# Side chains at the interface of a minibinder and an ester cyclase

The target is an ester cyclase from Methanomassiliicoccus luminyensis.

Target sequence: MAGQPPFMTAMHEGATVEEANKMMVLGLFRAFGKGDVSWINDFVSDDYVQHSILGPPPGKEGLKKFFAVLGTAFPDLRIDIQDITAEGDKVFLRARVTGTWNGEWNGKRPNGKSFDIVEFDELRIEDGKIAEHWDALDIVTMMRQLEIPID

Starting binder: SKYLIALAYAGLILALDRFDEYPLDYEDIKEVVKEMVEELEEEDLDDEAIGEEAAEIVERLFGDDVEDEEEIYEVLKEFLLAFRDYVKKRR

Structure prediction before any mutation:
């Protein structure tokens, strides 16, 4: 018998809220990693709050613009969840984020350098939608790997 | 429900991830999910009906004569069976 993804078993057995929320985040982050932002309209709350210092402008439209810019700058952008857990309405994860700078970003021309960094995320799920997001991205390592001056 | 739609959307994306060599339109996936959830909330589909739904979804998302058709069908069928059971337990 071939192994089933764990979420299939959880669904058959009547998954807890935490298992369902983990599945939602895994699937939506997989869509993020493929650069398709069209789903944000349906699966991110109209009241969405982002707590990132270097993140998008507020709201769903800010989030869409943010990922569109990243997709242009880093066409091979990849977000690989390495560890994930959920408690109550919260999901916590650690991801490996990789990309190659091949498009204009923040007014700068690309240099073809790559980054490979860690990111931690916390998400609050409400009514099947992402309602709130905190993150910590290893921006210093990213800037060093891309050879972008930090000072 | 909005919850079931979000869950089915995420689950379908995860189930189909190993077929990522085929271009998929996420709007088509959303339409399939909305219709699927509506049907499963209204009716208690048996395994034969689930199999027919899976075949329809293969054609709709991947078109006719896709090389991996049988494998994609089996993955979609298993997803639909699992999701049907999940919906039943929430009633």
């Amino acid at each position: 018998m071939a192994g089933q993804p764990p979420f299939m078993t959880a669904m058959h057995e009547g998954a807890t809220v935490e298992e369902a929320n983990k599945m939602m985040v895994l699937g939506l982050f997989r869509a993020f990693g493929k650069g398709d932002v069209s789903w944000i309209n349906d699966f991110v709350s109209d009241d969405y709050v982002q707590h990132s210092i270097l993140g998008p402008p507020p709201g769903k439209e800010g989030l869409k613009k943010f990922f569109a810019v990243l997709g242009t700058a880093f066409p091979d952008l990849r977000i690989d969840i390495q560890d994930i857990t959920a408690e109550g309405d919260k999901v916590f994860l650690r991801a490996r984020v990789t990309g190659t700078w091949n498009g204009e970003w923040n007014g700068k021309r690309p240099n073809g350098k790559s980054f490979d960094i860690v990111e931690f995320d916390e998400l609050r799920i409400e009514d099947g939608k992402i309602a709130e997001h905190w993150d910590a991205l290893d921006i210093v390592t990213m800037m060093r790997q891309l050879e972008i001056p930090i000072d | 429900s909005k919850y079931l739609i979000a869950l089915a959307y995420a689950g379908l994306i995860l189930a189909l991830d190993r077929f990522d060599e085929y271009p998929l339109d996420y709007e088509d996936i959303k339409e399939v999910v909305k219709e699927m959830v509506e049907e499963l909330e209204e009716e208690d589909l048996d395994d034969e009906a689930i199999g027919e739904e899976a075949a329809e979804i293969v054609e709709r998302l991947f078109g006719d004569d896709v090389e991996d058709e049988e494998e994609i069908y089996e993955v979609l069928k298993e997803f639909l069976l699992a999701f049907r059971d999940y919906v039943k337990k929430r009633r």

All structures and binding outcomes here are computed predictions, and none comes from an experiment.

## Helix 1 and its neighbors

The first variant combines A6G, L14G and D20N. In binder helix 1, A6 rests on target M24, F43 and G128, and L14 on target F7, L26 and G27; the loop residue D20 grazes target K34. This binder should bind far less avidly than the starting design, which remains the baseline. No reliable complex emerges. Glycine removes nonpolar surface and destabilizes helices, so either glycine could be responsible.

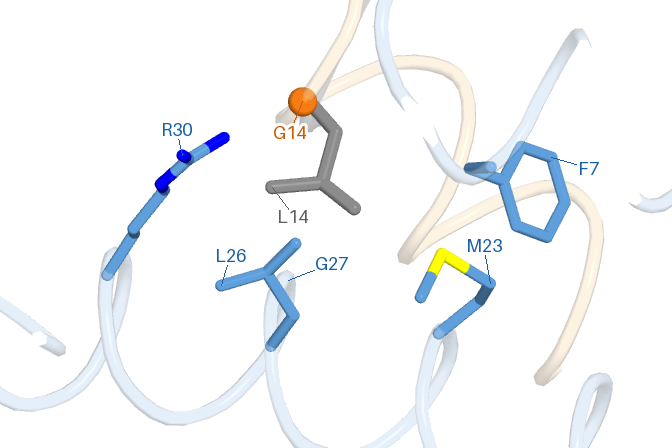
L14G near target F7, L26 and G27, with the old side chain gray, the new one orange and target residues blue. Each close-up shows one of several predicted models, with close polar atoms joined by dashes; the text counts only contacts that most of the models share.

The next variant pairs L14D, at the same nonpolar contact, with E27A in helix 2, where the glutamate only brushes target S38. The pair is predicted to make binding much worse and is dropped. The binder cannot be placed with confidence. The cost of burying a carboxylate against target F7 and L26 is a likely cause, although L14D is not tested alone.

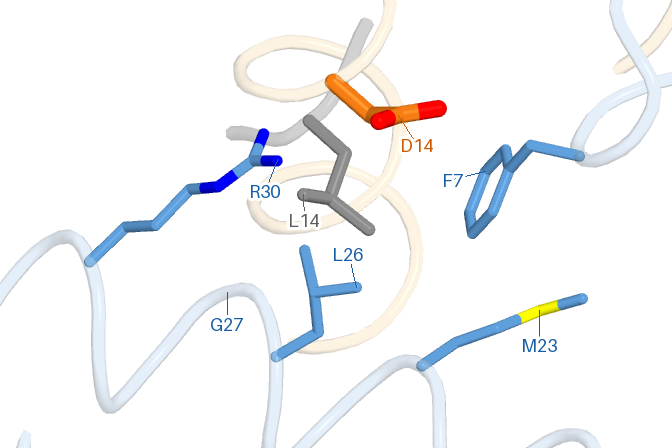
L14D beside target F7, L26 and G27.

Now consider G11N, A15V and Y26F. In helix 1, G11 lightly touches target F7 and M23, and A15 target F7 and M8; Y26 in helix 2 lies against target D36. In the model, the set appears to compromise binding, so the baseline stands. With no dependable pose, we cannot distinguish crowding by the larger helix 1 residues from loss of the tyrosine hydroxyl.

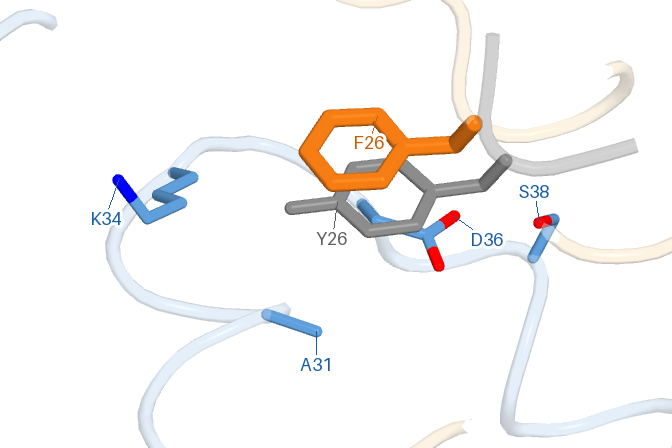
Y26F with target A31, K34, D36 and S38.

## Helix 4 and the binder's N-terminus

D85P replaces a helix 4 aspartate that hydrogen-bonds to target H12. This variant should bind less avidly than the baseline and is discarded. Its pose is uncertain. Proline cannot supply that side-chain bond and also disrupts helices, and either effect could explain the result.

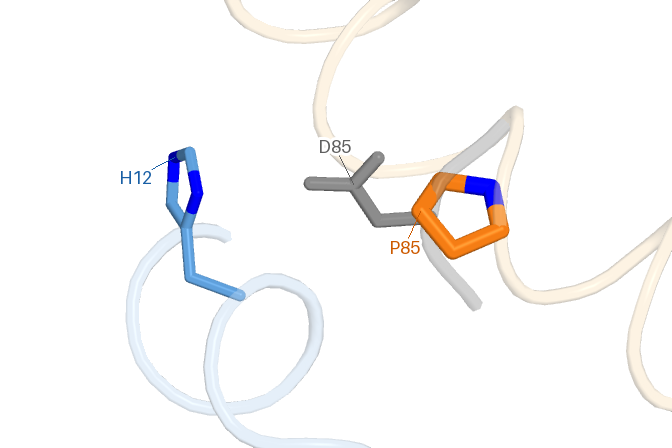
D85P next to target H12.

K2M changes the start of helix 1, where the lysine makes only glancing contact with target D127 and K129. The prediction is much better binding, and this variant becomes the baseline. M2 settles against target F43 and K129. A flexible, uncharged side chain probably suits both the aromatic ring and the lysine's hydrocarbon stem, while removing a positive charge from beside another.

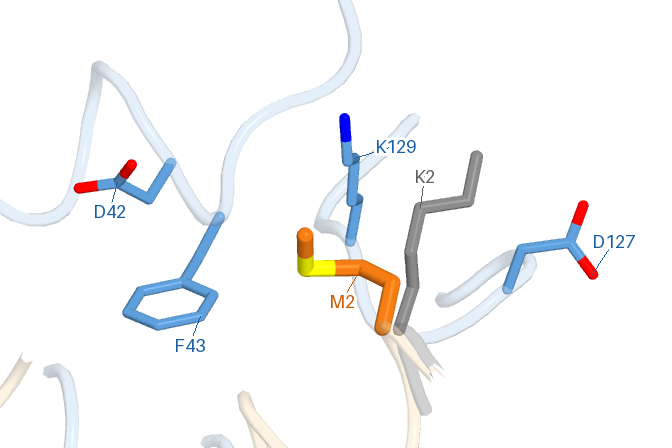
K2M among target D42, F43, D127 and K129.

One position along, Y3I replaces a tyrosine lying on target M24 and G128. It appears to weaken the modelled binding and is not kept. I3 touches target D127 instead, and the hydrogen bond from binder D85 to target H12 disappears. The short, beta-branched isoleucine may fit this surface poorly enough to shift the whole binder.

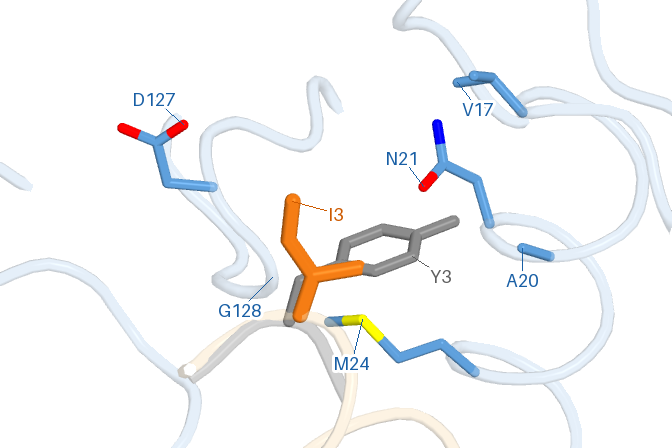
Y3I near target M24, D127 and G128.

In helix 4, Y86R replaces a ring that covers target M11 and A15. The binder should bind less avidly, so Y86 stays. R86 hydrogen-bonds to the backbone of target A10, and binder A15 gains contact with target F7. However, binder A6 leaves target M24, binder A82 leaves target H12, and binder K30 loses its hydrogen bond to target S38. The new polar bond apparently fails to repay the lost packing.

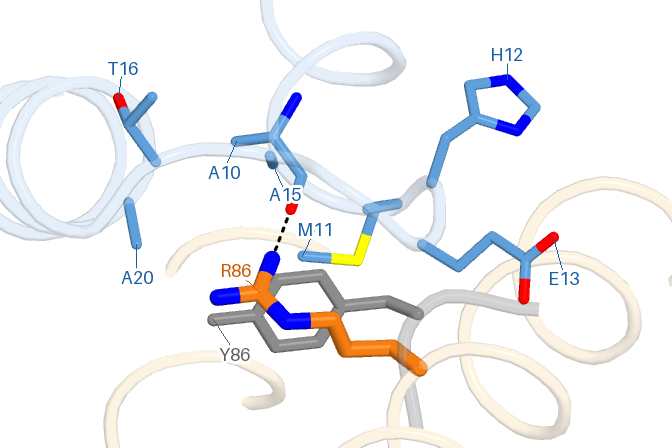
Y86R with target A10, M11 and A15.

V75E, F79L and L81I all fall in helix 4. F79 presses on target F7 and M11, whereas V75 skims target M8 and L81 skims target H12. Predicted binding is about the same, and the baseline is retained. L79 now lies on target M8, E75 and I81 remain peripheral, and binder A10 loses contact with target G27. Position 79 seems to tolerate a smaller hydrophobic residue, at least in this combination.

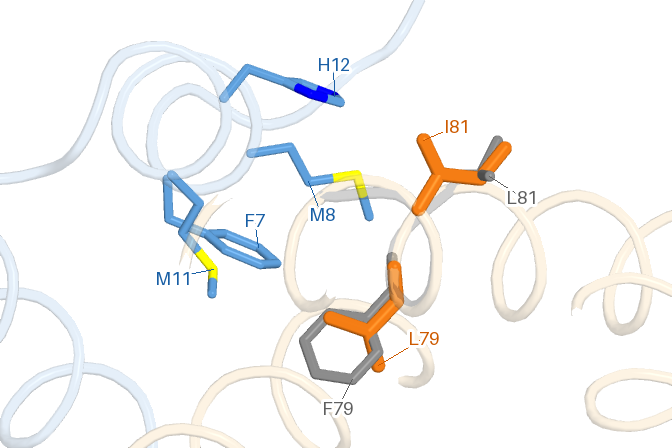
F79L and L81I facing target F7, M8, M11 and H12.

## The hydrophobic face and its polar rim

The next variant carries A6D, L14G and F79L. Binder A6 sits against target M24, F43 and G128, L14 against target F7, L26 and G27, and F79 against target F7 and M11. The combination appears to compromise predicted binding severely and is dropped. No trustworthy pose results. Since F79L was tolerated earlier, suspicion falls on the charge at position 6 and the missing side chain at 14.

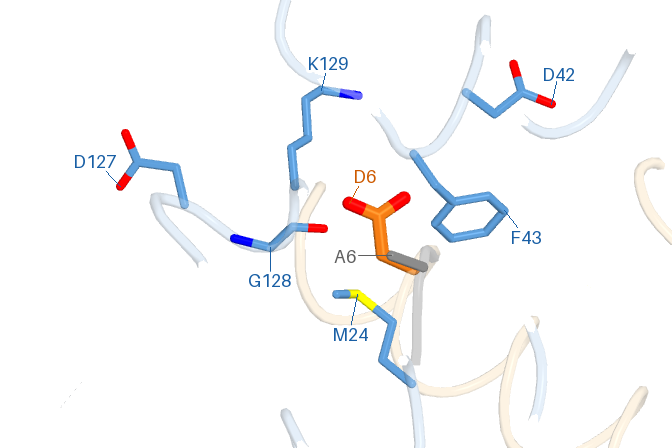
A6D near target M24, F43 and G128.

Y3M comes with E21Q in a loop and V58L in helix 3. Of the old residues, only Y3 has steady target contacts, with M24 and G128. This binder should bind more avidly, and it becomes the baseline. M3 keeps the contact with target G128, while Q21 and L58 stay off the interface. Unbranched methionine may fit where isoleucine does not, but the contacts do not explain the gain, and the credit belongs to the set.

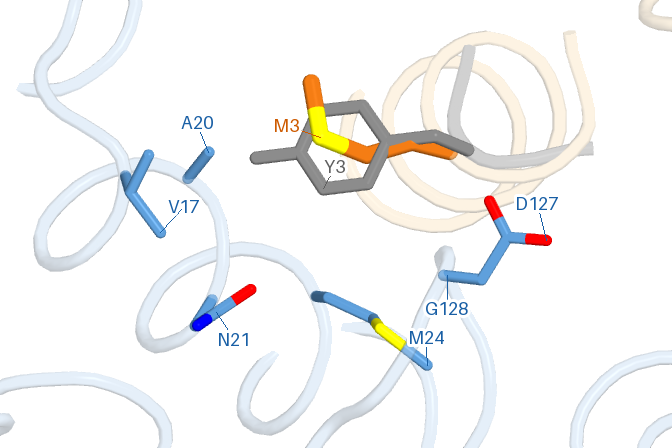
Y3M near target A20, M24 and G128.

L7E, E27Y and Y86F span three helices. Binder L7 contacts target A20 and M23, E27 now hydrogen-bonds to target S38, and Y86 covers target M11, G14 and A15. Together they make predicted binding much worse, and none is kept. The model finds no convincing arrangement. A charge on the nonpolar patch under position 7 is a plausible cause, though the other replacements may contribute.

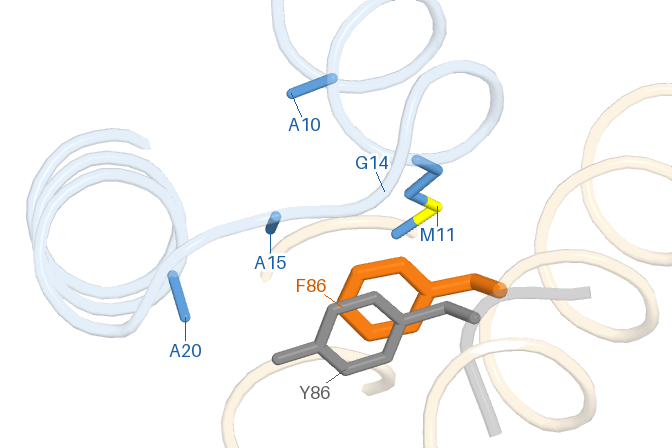
Y86F beside target M11, G14 and A15.

Next come L7V, D17Y and Y26K. Binder L7 lies on target A20 and M23, D17 forms salt bridges with target R30 and K34, and Y26 rests on target A31, K34 and D36. In the calculation, binding appears to suffer greatly, and the baseline holds. There is no reliable pose to inspect. Valine has less reach, tyrosine cannot form salt bridges, and lysine brings positive charge near target K34; any of these could matter.

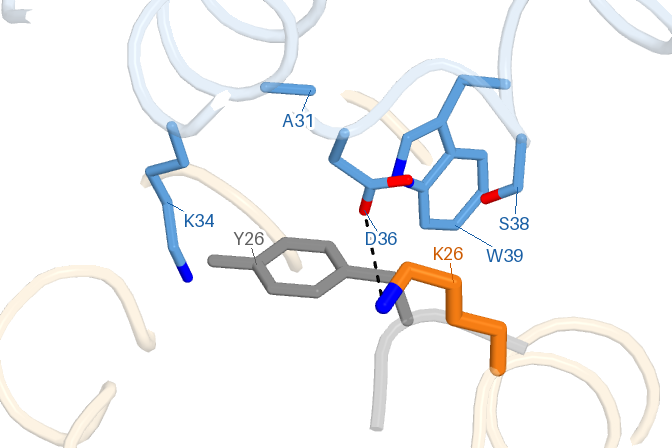
Y26K with target A31, K34 and D36.

## The edges of the interface

R18P, in the loop after helix 1, and R90N, at the end of helix 4, replace arginines with no steady target contact. The variant should bind more avidly and is adopted as the baseline. N90 hydrogen-bonds to the backbone of target G14, and binder Y86 gains a backbone-to-backbone bond with target M11. Binder M3 reaches target A20 and binder K89 reaches target H12, though binder E27 loses its bond to target S38. Helix 4 may be better seated, and P18, still off the interface, may stiffen the loop; their effects cannot be separated.

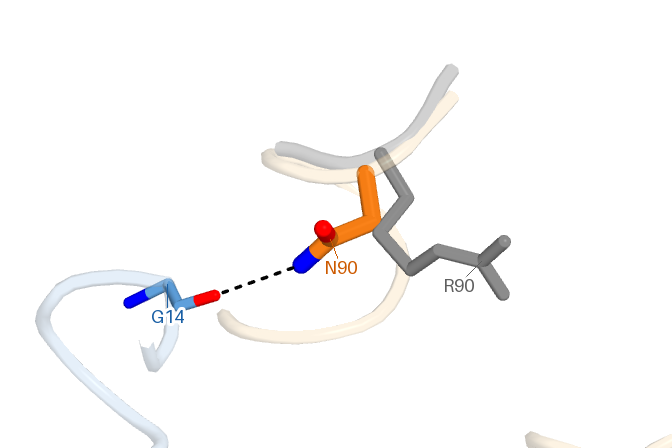
R90N next to target G14.

I57V, V75T and E78D follow. I57 in helix 3 has no lasting target contact; in helix 4, V75 grazes target M8 and E78 leans on it. Predicted binding is essentially no different, so the baseline stays. T75 still grazes target M8, D78 only brushes target Q4 and M8, and binder M3 loses target A20. These peripheral contacts seem to matter little.

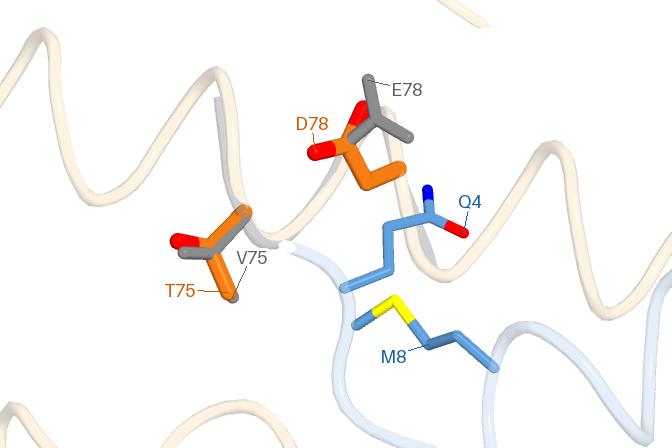
E78D and V75T near target Q4 and M8.

M2K restores lysine where methionine lies on target F43 and K129. The reversal appears to compromise modelled binding, and M2 is retained. K2 only skims target D127, G128 and K129. Testing the position alone in both directions supports the inference that packing against target F43 is valuable.

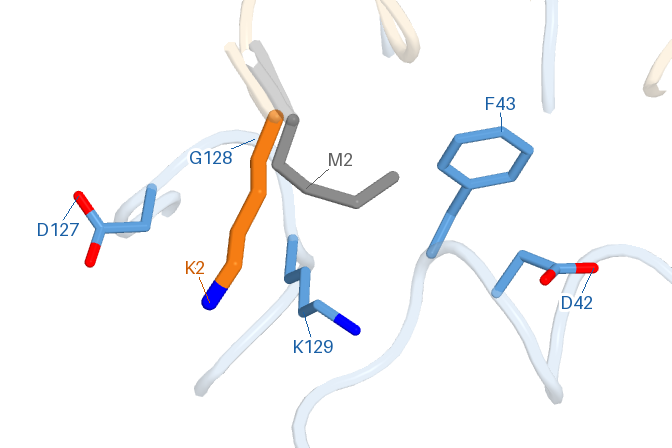
M2K among target F43, D127, G128 and K129.

V33A and L40Y, at helix 2 positions without steady target contacts, accompany E78D, where the glutamate lies on target M8. This binder should bind more avidly and becomes the baseline. D78 keeps the contact with target M8, while A33 and Y40 remain off the interface. Binder D20 gains a salt bridge with target K34, and binder E27 regains its bond to target S38; binder Y9 loses a hydrogen bond to target D36, and binder A10 leaves target G27. Since E78D also appeared in a neutral variant, an indirect adjustment of helix 2 is plausible but unproven.

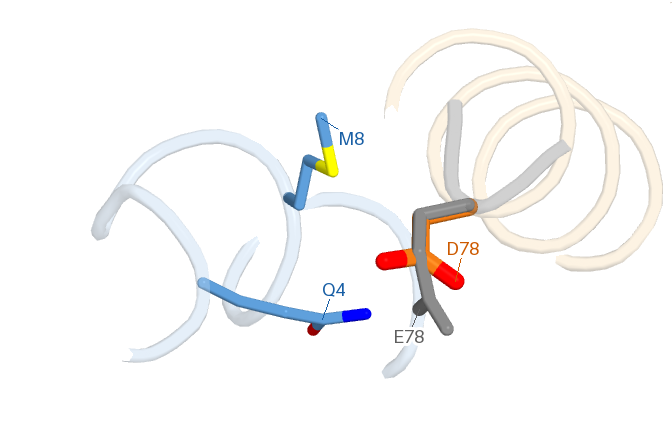
E78D beside target Q4 and M8.

## What the target asks of a binder

This baseline is the best design overall, with a confidently modelled interface and far better predicted binding than the start. It carries K2M, Y3M, R18P, E21Q, V33A, L40Y, V58L, E78D and R90N.

Final binder: SMMLIALAYAGLILALDPFDQYPLDYEDIKEVAKEMVEEYEEEDLDDEAIGEEAAEILERLFGDDVEDEEEIYEVLKDFLLAFRDYVKKNR

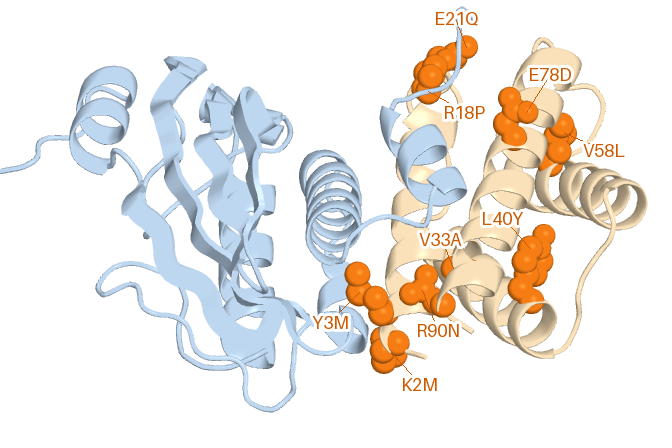
The whole final complex, with the target pale blue, the binder pale orange and side chains that differ from the start as orange spheres.

The predictions favor a nonpolar face on binder helix 1. The clearest preference is for methionine over lysine at position 2, against target F43 and K129. Position 3 accepts methionine or tyrosine near target G128. A small alanine at 6 and leucines at 7 and 14 cover the surface around target F7, A20, M23, M24 and L26, although the evidence for these comes from combined replacements.

On helix 4, the predictions favor a hydrophobic residue at 79, tyrosine at 86 over target M11, and aspartate at 85 for target H12. At the rim, the best model pairs complementary charges: binder D17 with target R30, binder D20 with target K34, and binder K30 and K34 with target D42. Binder Y26 lies alongside, on target A31, K34 and D36.

The predictions disfavor isoleucine at binder position 3, proline at 85 and arginine at 86. They also caution against glycine or acidic residues in the nonpolar face of helix 1, since every variant that introduces one there is predicted to bind far worse.